Antibody Fv designs against barstar

The target is barstar: MTNGSVPFKQVAIDASEIRDWPSFHAVFAKAFGFPDFYGRNMDAWIDSMTDLDDPSAGMSKVHSPPDGIVLVKVLNAKAFSKRCPEQYRALNDCSAFVNWRRLEQGSAPVLALSYHE

The starting Fv, numbered sequentially along each chain, is: VH: DVQLQESGPSLVKPSQTLSLTCSVTGDAKKISGWSWIRKFPGNRLEYMGFVKYKGKPRYNPSLKSRISITRDTSKNQYYLDLNSVTTEDTATYYCANRRMTYWGQGTLVTVSA VL: DIVLTQSPATLSVTPGNSVSLSCRASQSVGLYLHWYQQKSHESPRLLIKYASTRVSGIPSRFSGSGSGTDFTLSINSVETEDFGMYFCQQVITFPQTFGGGTKLEIK

All structures and binding outcomes here are computed predictions, untested by experiment.

Design 1. The replacements are VH Lys30Leu/Lys52Leu/Lys54Leu. VH Lys30, in CDR-H1, grazes barstar Glu104 and Gln105; in CDR-H2, VH Lys52 forms salt bridges with barstar Asp47 and Asp51, and VH Lys54 with Asp43. The variant is predicted to bind comparably to the starting Fv, which remains the baseline. VH Leu30 lies against barstar Trp100 and Glu104, VH Leu52 against Asp47 and Met59, and VH Leu54 against Asp43 and Asp47. Nonpolar contact may compensate for the lost ion pairs.

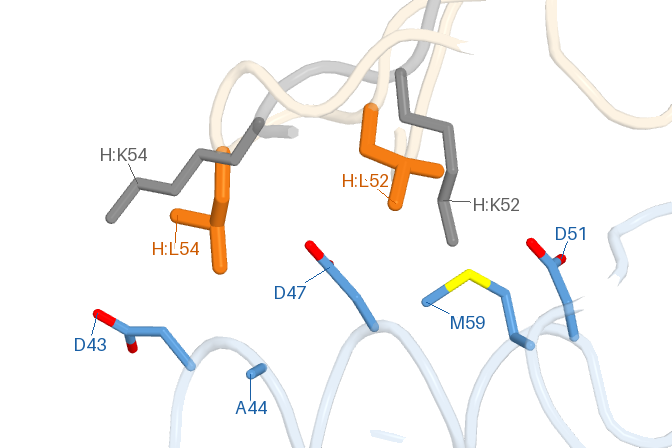
VH Lys52Leu/Lys54Leu beside barstar Asp43, Asp47, Asp51 and Met59, with old side chains gray, new ones orange and target residues blue. In every panel, a dashed line is a polar contact in that particular model; the description keeps to bonds found in a majority of the models.

Design 2. VH Arg99Gln accompanies VL Ile92Val/Phe94Leu. VH Arg99, in CDR-H3, pairs with barstar Asp53 while lying near the like-charged Arg102; in CDR-L3, VL Ile92 rests on barstar Pro55 and VL Phe94 brushes Ser56. Predicted binding is down. No reliable complex emerges, so new contacts cannot be assigned. Neutral glutamine cannot keep the salt bridge, although the smaller VL side chains may also contribute.

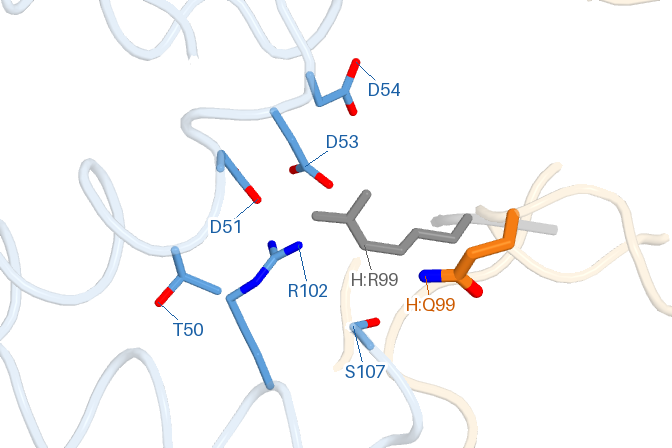
VH Arg99Gln near barstar Asp51, Asp53, Asp54 and Arg102.

Design 3. VH Lys29Arg/Ser32Tyr/Lys54Arg is combined with VL Tyr32Gly. VH Lys29 and VH Lys54 pair with barstar Glu104 and Asp43, VH Ser32 just reaches Gln105, and VL Tyr32, in CDR-L1, lies against Pro55. With these replacements, modelled binding appears greatly diminished, and the placement of the Fv becomes uncertain. Both arginines preserve charge, whereas glycine removes an entire ring from the proline, making it a plausible culprit.

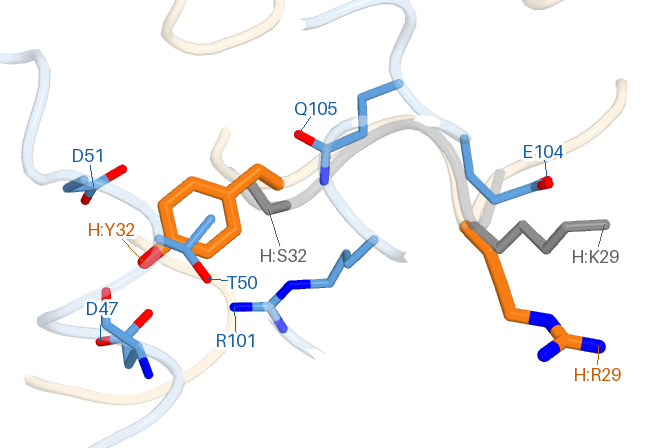
VH Lys29Arg/Ser32Tyr, overlaid on the baseline pose, with barstar Arg101, Glu104 and Gln105.

Design 4. VH Arg58Asn/Arg99Lys removes two arginines, the first hydrogen-bonded to the backbone of barstar Ser56 from CDR-H2, the second paired with Asp53. The prediction is for likely looser binding than the baseline, with no dependable pose. Lysine keeps the charge at VH 99, so the broad, multiply hydrogen-bonding guanidinium group may matter there, but the two replacements are not separated.

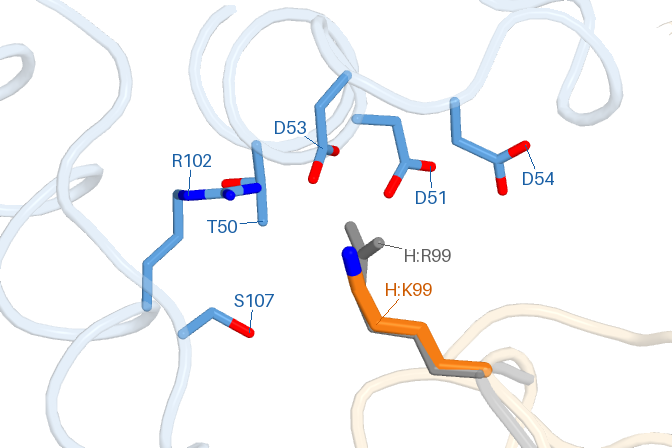
VH Arg99Lys, overlaid on the baseline pose, with barstar Asp51, Asp53 and Asp54.

Design 5. VH Ser32Pro and VL Tyr32Leu replace a marginal contact with barstar Gln105 and the ring that meets Pro55. Predicted binding worsens, and the model settles on no clear arrangement. Leucine may match proline less well than a flat aromatic face does, and the new proline could distort CDR-H1.

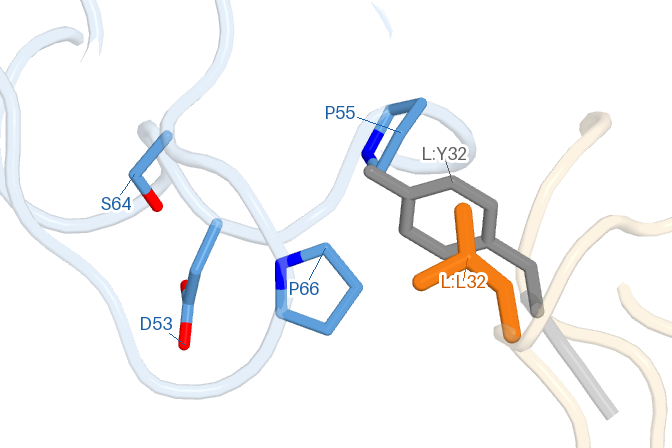
VL Tyr32Leu beside barstar Pro55, Ser64 and Pro66.

Design 6. VH Lys29Pro/Arg98Ile joins VL Phe94Ile. VH Lys29 pairs with barstar Glu104, VH Arg98 in CDR-H3 bridges Asp51 and Asp54, and VL Phe94 skims Ser56. This Fv is predicted to be a much weaker binder than the baseline. No trustworthy pose results. Removing two cationic partners of an acidic surface is a likely cause, particularly as isoleucine offers the aspartates no hydrogen bonds.

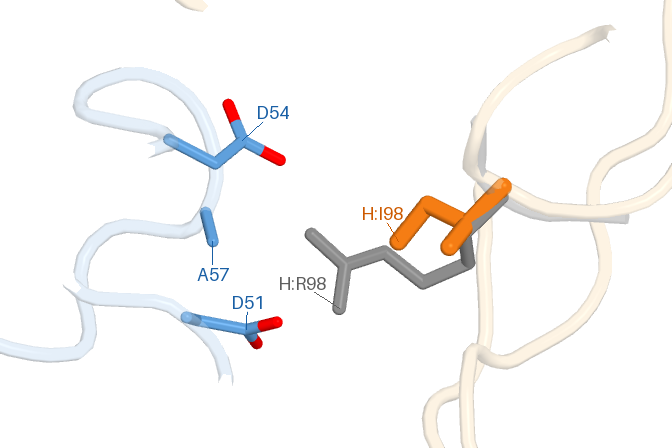
VH Arg98Ile, overlaid on the baseline pose, with barstar Asp51, Asp54 and Ala57.

Design 7. VH Ser32Tyr/Lys52Ala enlarges the residue bordering barstar Gln105 and truncates the partner of Asp47 and Asp51. Predicted binding is flat, and the baseline stays. VH Tyr32 settles against barstar Thr50, Arg101, Arg102 and Gln105, while VH Ala52 scarcely reaches Asp47. Gain and loss may cancel. Since tyrosine fits here, it is unlikely to explain design 3 alone.

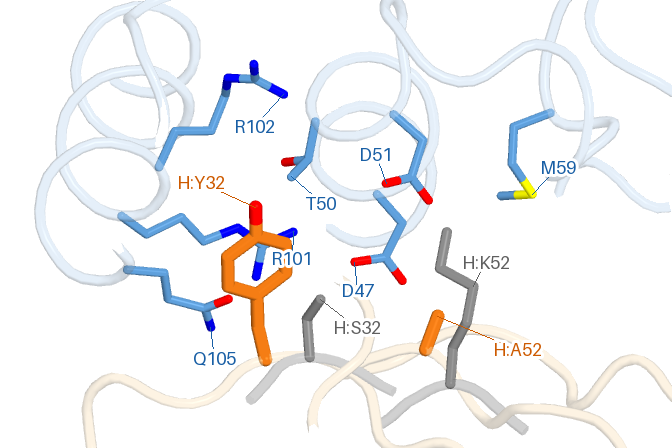
VH Ser32Tyr/Lys52Ala among barstar Asp47, Thr50, Asp51, Arg101, Arg102 and Gln105.

Design 8. VH Ser32Gln/Lys54Leu/Lys56Thr comes with VL Thr93Ala. VH Ser32 and VL Thr93 lie at the margins of barstar Gln105 and Ser56, VH Lys54 pairs with Asp43, and VH Lys56 has no persistent partner. In the model, binding appears enhanced, and all four replacements enter the baseline. VH Gln32 hydrogen-bonds to barstar Arg101, VH Leu54 covers Asp43, Ile46 and Asp47, and VH Thr56 hydrogen-bonds to Asp47 while touching Met59. VL Ala93 remains peripheral. Nearby, VH Phe50 gains barstar Ala57 and Met59, and VH Lys52 trades its Asp47 salt bridge for a hydrogen bond to Thr50. A closer fit of CDR-H2 around barstar Asp47 probably helps, though no replacement is isolated.

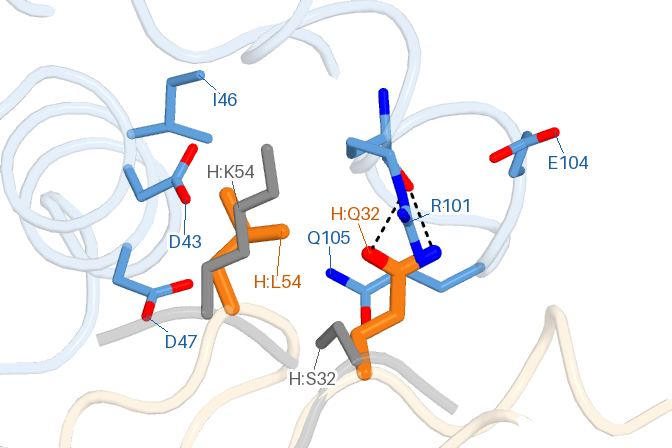
VH Ser32Gln/Lys54Leu, with the earlier Fv overlaid on the new pose, beside barstar Asp43, Ile46, Asp47, Arg101 and Gln105.

Design 9. VH Lys52His/Leu54Arg/Thr56Trp alters three residues surrounding barstar Asp47, which also reach Asp51, Ile46 and Met59, respectively. The computed outcome is a binder likely looser than the baseline. VH His52 loses the bonds to barstar Thr50 and Asp51, and VH Trp56 retains only Met59. VH Arg54 forms salt bridges with barstar Asp43 and Asp47 but approaches the positive Arg101. The added ion pairs apparently cannot repay the lost fit.

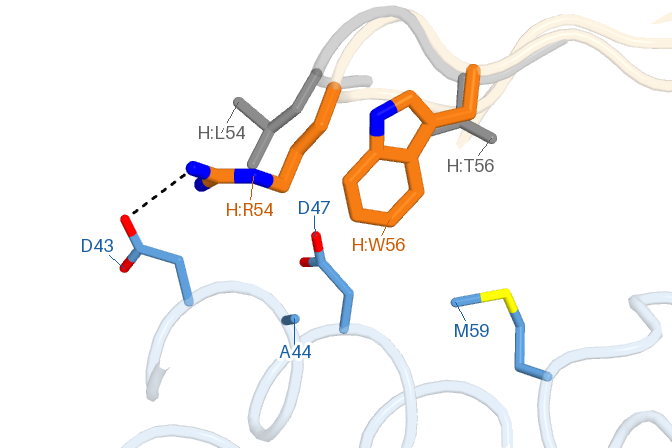
VH Leu54Arg/Thr56Trp, with the earlier Fv overlaid on the new pose, beside barstar Asp43, Asp47 and Met59.

Design 10. In VH Tyr53Gln/Leu54Lys/Arg99Leu, the outgoing residues contact barstar Arg101, the patch around Ile46, and Asp53, respectively. Predicted binding worsens sharply, leaving no credible complex. The starting Fv tolerates lysine at VH 54, whereas every design so far lacking VH Arg99 loses a defined pose, so suspicion falls on that replacement.

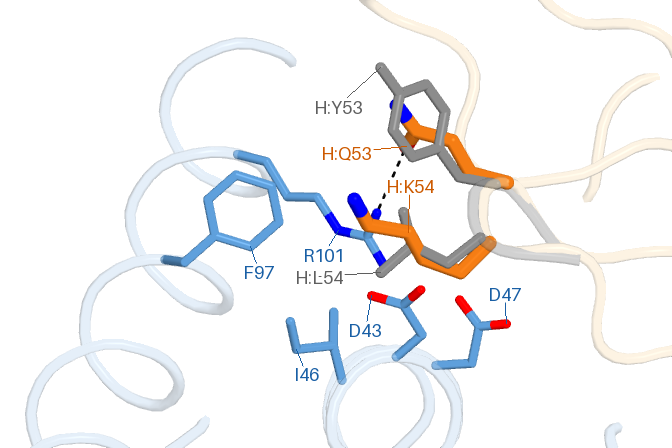
VH Tyr53Gln/Leu54Lys near barstar Asp43, Ile46, Asp47 and Arg101.

Design 11. VH Tyr53His/Arg58Val is paired with VL Phe94Ile. VH Tyr53 leans on barstar Arg101, VH Arg58 meets Phe37 and hydrogen-bonds to the backbone of Ala57 and Gly58, and VL Phe94 covers Ser56 and Ala57. The variant is predicted to bind more weakly than the baseline. VH His53 has no lasting contact, VH Val58 cannot supply the hydrogen bonds, and VL Ile94 keeps only barstar Ser56. These losses probably add up.

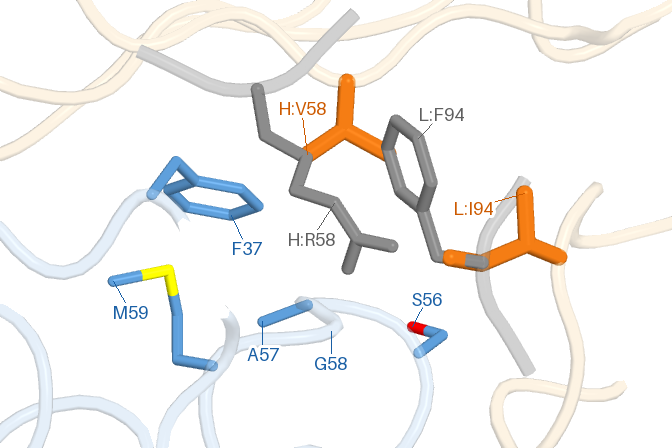
VH Arg58Val and VL Phe94Ile beside barstar Phe37, Ser56, Ala57 and Gly58.

Design 12. VH Gly55Trp and VL Ala93Val enlarge a CDR-H2 residue whose backbone bonds to barstar Asp47 and a CDR-L3 residue bordering Pro55 and Ser56. Computed binding is down. VH Trp55 spreads across barstar Phe37, Tyr38, Ala44, Asp47, Ser48 and Met59, while VL Val93 stays marginal. However, VH Lys52, VH Tyr53 and VH Leu54 lose their contacts with barstar Thr50, Arg101 and Ile46, suggesting that the indole gains surface by displacing its own loop.

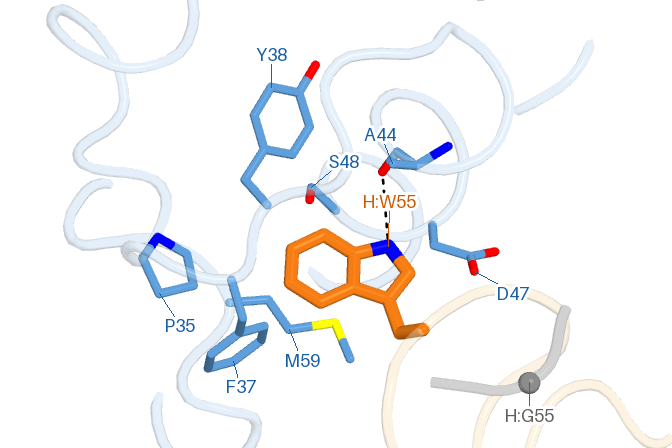
VH Gly55Trp, with the earlier Fv overlaid on the new pose, among barstar Phe37, Tyr38, Ala44, Asp47 and Met59.

Design 13. VH Phe50Asp with VL Tyr32Ile/Phe94Val removes three rings, which cover barstar Ala57 and Met59, Pro55, and Ser56 and Ala57, respectively. Predicted binding appears severely diminished, and no convincing pose is found. This stretch of barstar probably needs broad nonpolar cover, and an aspartate also brings negative charge toward an acidic face.

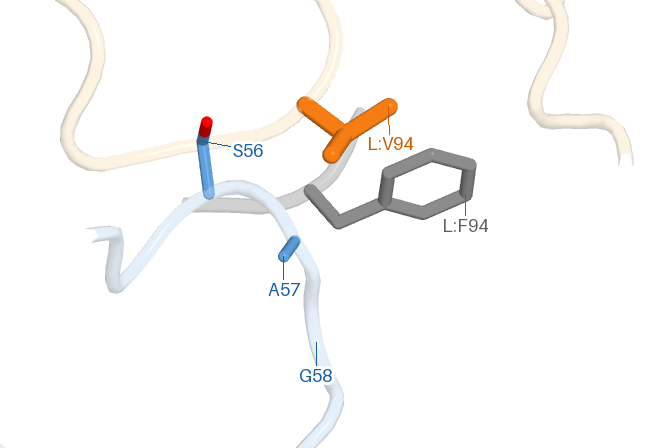
VL Phe94Val beside barstar Ser56, Ala57 and Gly58.

Design 14. The replacements are VH Lys30Leu/Tyr53Leu/Arg58Asn. VH Lys30 skirts barstar Glu104 and Gln105, VH Tyr53 meets Arg101, and VH Arg58 engages Phe37, Ala57 and Gly58. The prediction is for a binder likely far tighter than the baseline, and all three are retained. The VH Leu30 backbone bonds to barstar Gln105, VH Leu53 still contacts Arg101, and VH Asn58 keeps Phe37 and the hydrogen bond to the Ala57 backbone. Shorter side chains may hold these contacts with less loss of freedom, but the contacts hardly explain so large a gain. The tolerance of VH Asn58 here strengthens the case against VH Arg99Lys in design 4.

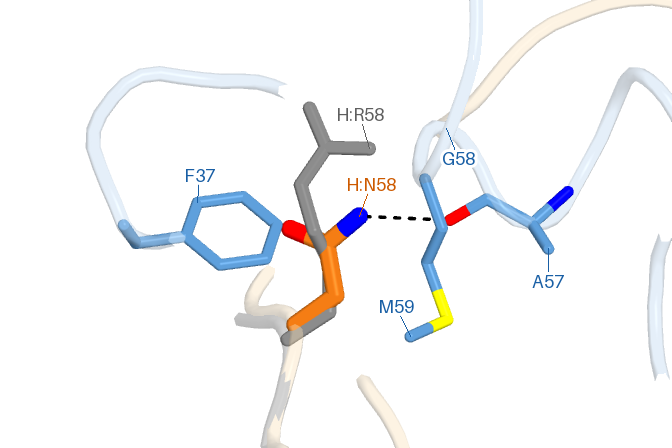
VH Arg58Asn beside barstar Phe37, Ala57, Gly58 and Met59.

Design 15. VL Val29Ile/Thr53Gln changes residues in CDR-L1 and CDR-L2, neither in sustained contact with barstar in the baseline. Predicted binding improves, and the pair is carried forward. Neither new side chain engages the target steadily, so contacts offer no explanation; an effect on loop conformation is conceivable.

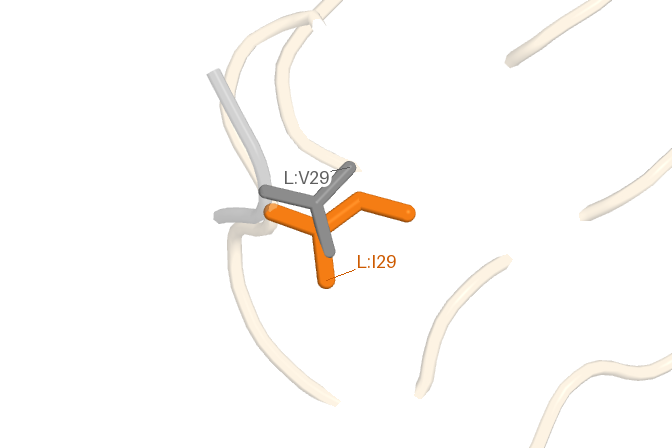
VL Val29Ile, with no barstar residue close enough to be drawn.

Design 16. VH Lys52Leu accompanies VL Ile92Asn. VH Lys52 bonds to barstar Asp47, Thr50 and Asp51 and lies along Met59, whereas VL Ile92 only brushes Pro55 and Ser56. This Fv is predicted to be a far weaker binder than the baseline. VH Leu52 keeps only nonpolar contact with barstar Asp47, and VH Gly55 loses its hydrogen bond to that residue; VL Asn92 remains marginal. The lysine seems to matter more in the remodelled CDR-H2 than in designs 1 and 7, where other new contacts may have masked its loss.

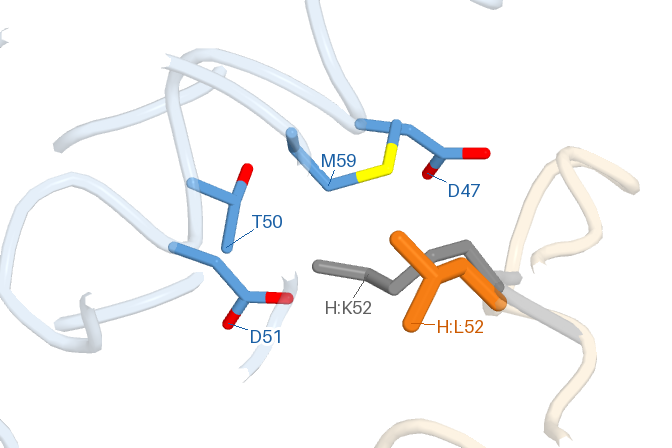
VH Lys52Leu among barstar Asp47, Thr50, Asp51 and Met59.

Design 17. VH Lys29Tyr/Leu53Thr is combined with VL Ile92Tyr. All three old residues now make only glancing contacts: VH Lys29 with barstar Arg101 and Gln105, VH Leu53 with Asp47 and Arg101, and VL Ile92 with Pro55 and Ser56. Predicted binding is down. The new side chains are equally peripheral, and VH Lys52 loses its hydrogen bond to the barstar Asp47 backbone. That hints at a shift in CDR-H2, but the cause remains unclear.

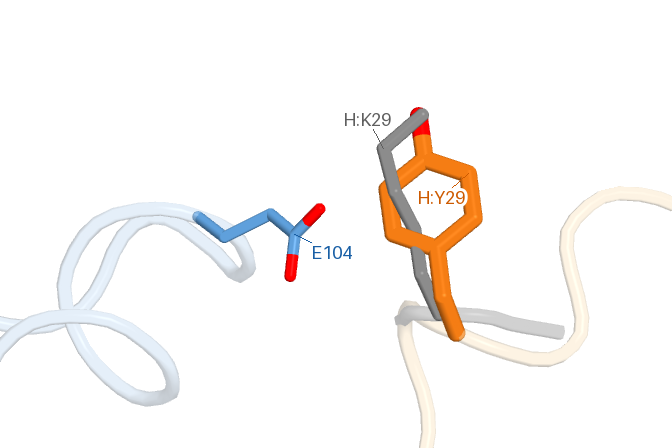
VH Lys29Tyr near barstar Glu104.

The best design overall is design 15, which has a confidently modelled interface and is predicted to bind far better than the starting Fv. It carries VH Lys30Leu/Ser32Gln/Tyr53Leu/Lys54Leu/Lys56Thr/Arg58Asn and VL Val29Ile/Thr53Gln/Thr93Ala.

Its sequence is: VH: DVQLQESGPSLVKPSQTLSLTCSVTGDAKLIQGWSWIRKFPGNRLEYMGFVKLLGTPNYNPSLKSRISITRDTSKNQYYLDLNSVTTEDTATYYCANRRMTYWGQGTLVTVSA VL: DIVLTQSPATLSVTPGNSVSLSCRASQSIGLYLHWYQQKSHESPRLLIKYASQRVSGIPSRFSGSGSGTDFTLSINSVETEDFGMYFCQQVIAFPQTFGGGTKLEIK

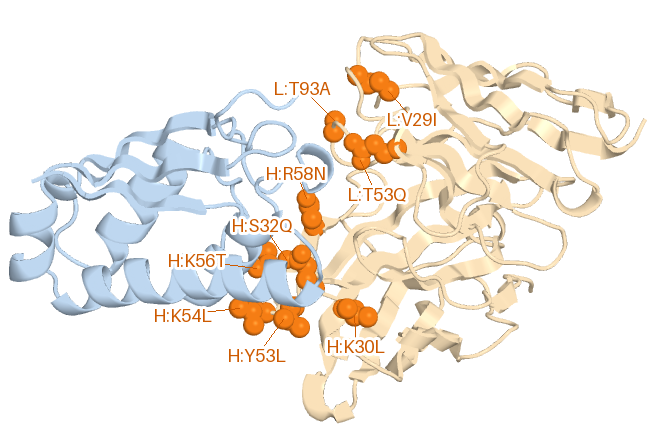
The final complex, with barstar pale blue, the Fv pale orange and side chains that differ from the start as orange spheres.

The predictions favor positive charge placed precisely against barstar Asp51, Asp53 and Asp54, supplied by VH Arg98, VH Arg99 and VH Lys52. Around barstar Asp47 they favor close fit and hydrogen bonding over additional salt bridges, with leucine at VH 54, glycine at VH 55 and threonine at VH 56. Aromatic rings at VH 50, VL 32 and VL 94 cover barstar Pro55, Ala57 and Met59, while the amides of VH Gln32 and VH Asn58 suit barstar Gln105 and the Ala57 backbone.

Because the replacements come in groups, these preferences remain inferences. The predictions argue against replacing the CDR-H3 arginines, even with lysine at VH 99, removing VH Lys52 from the remodelled loop, exchanging the three rings for smaller side chains, or crowding VH 55 and VH 56 with tryptophan.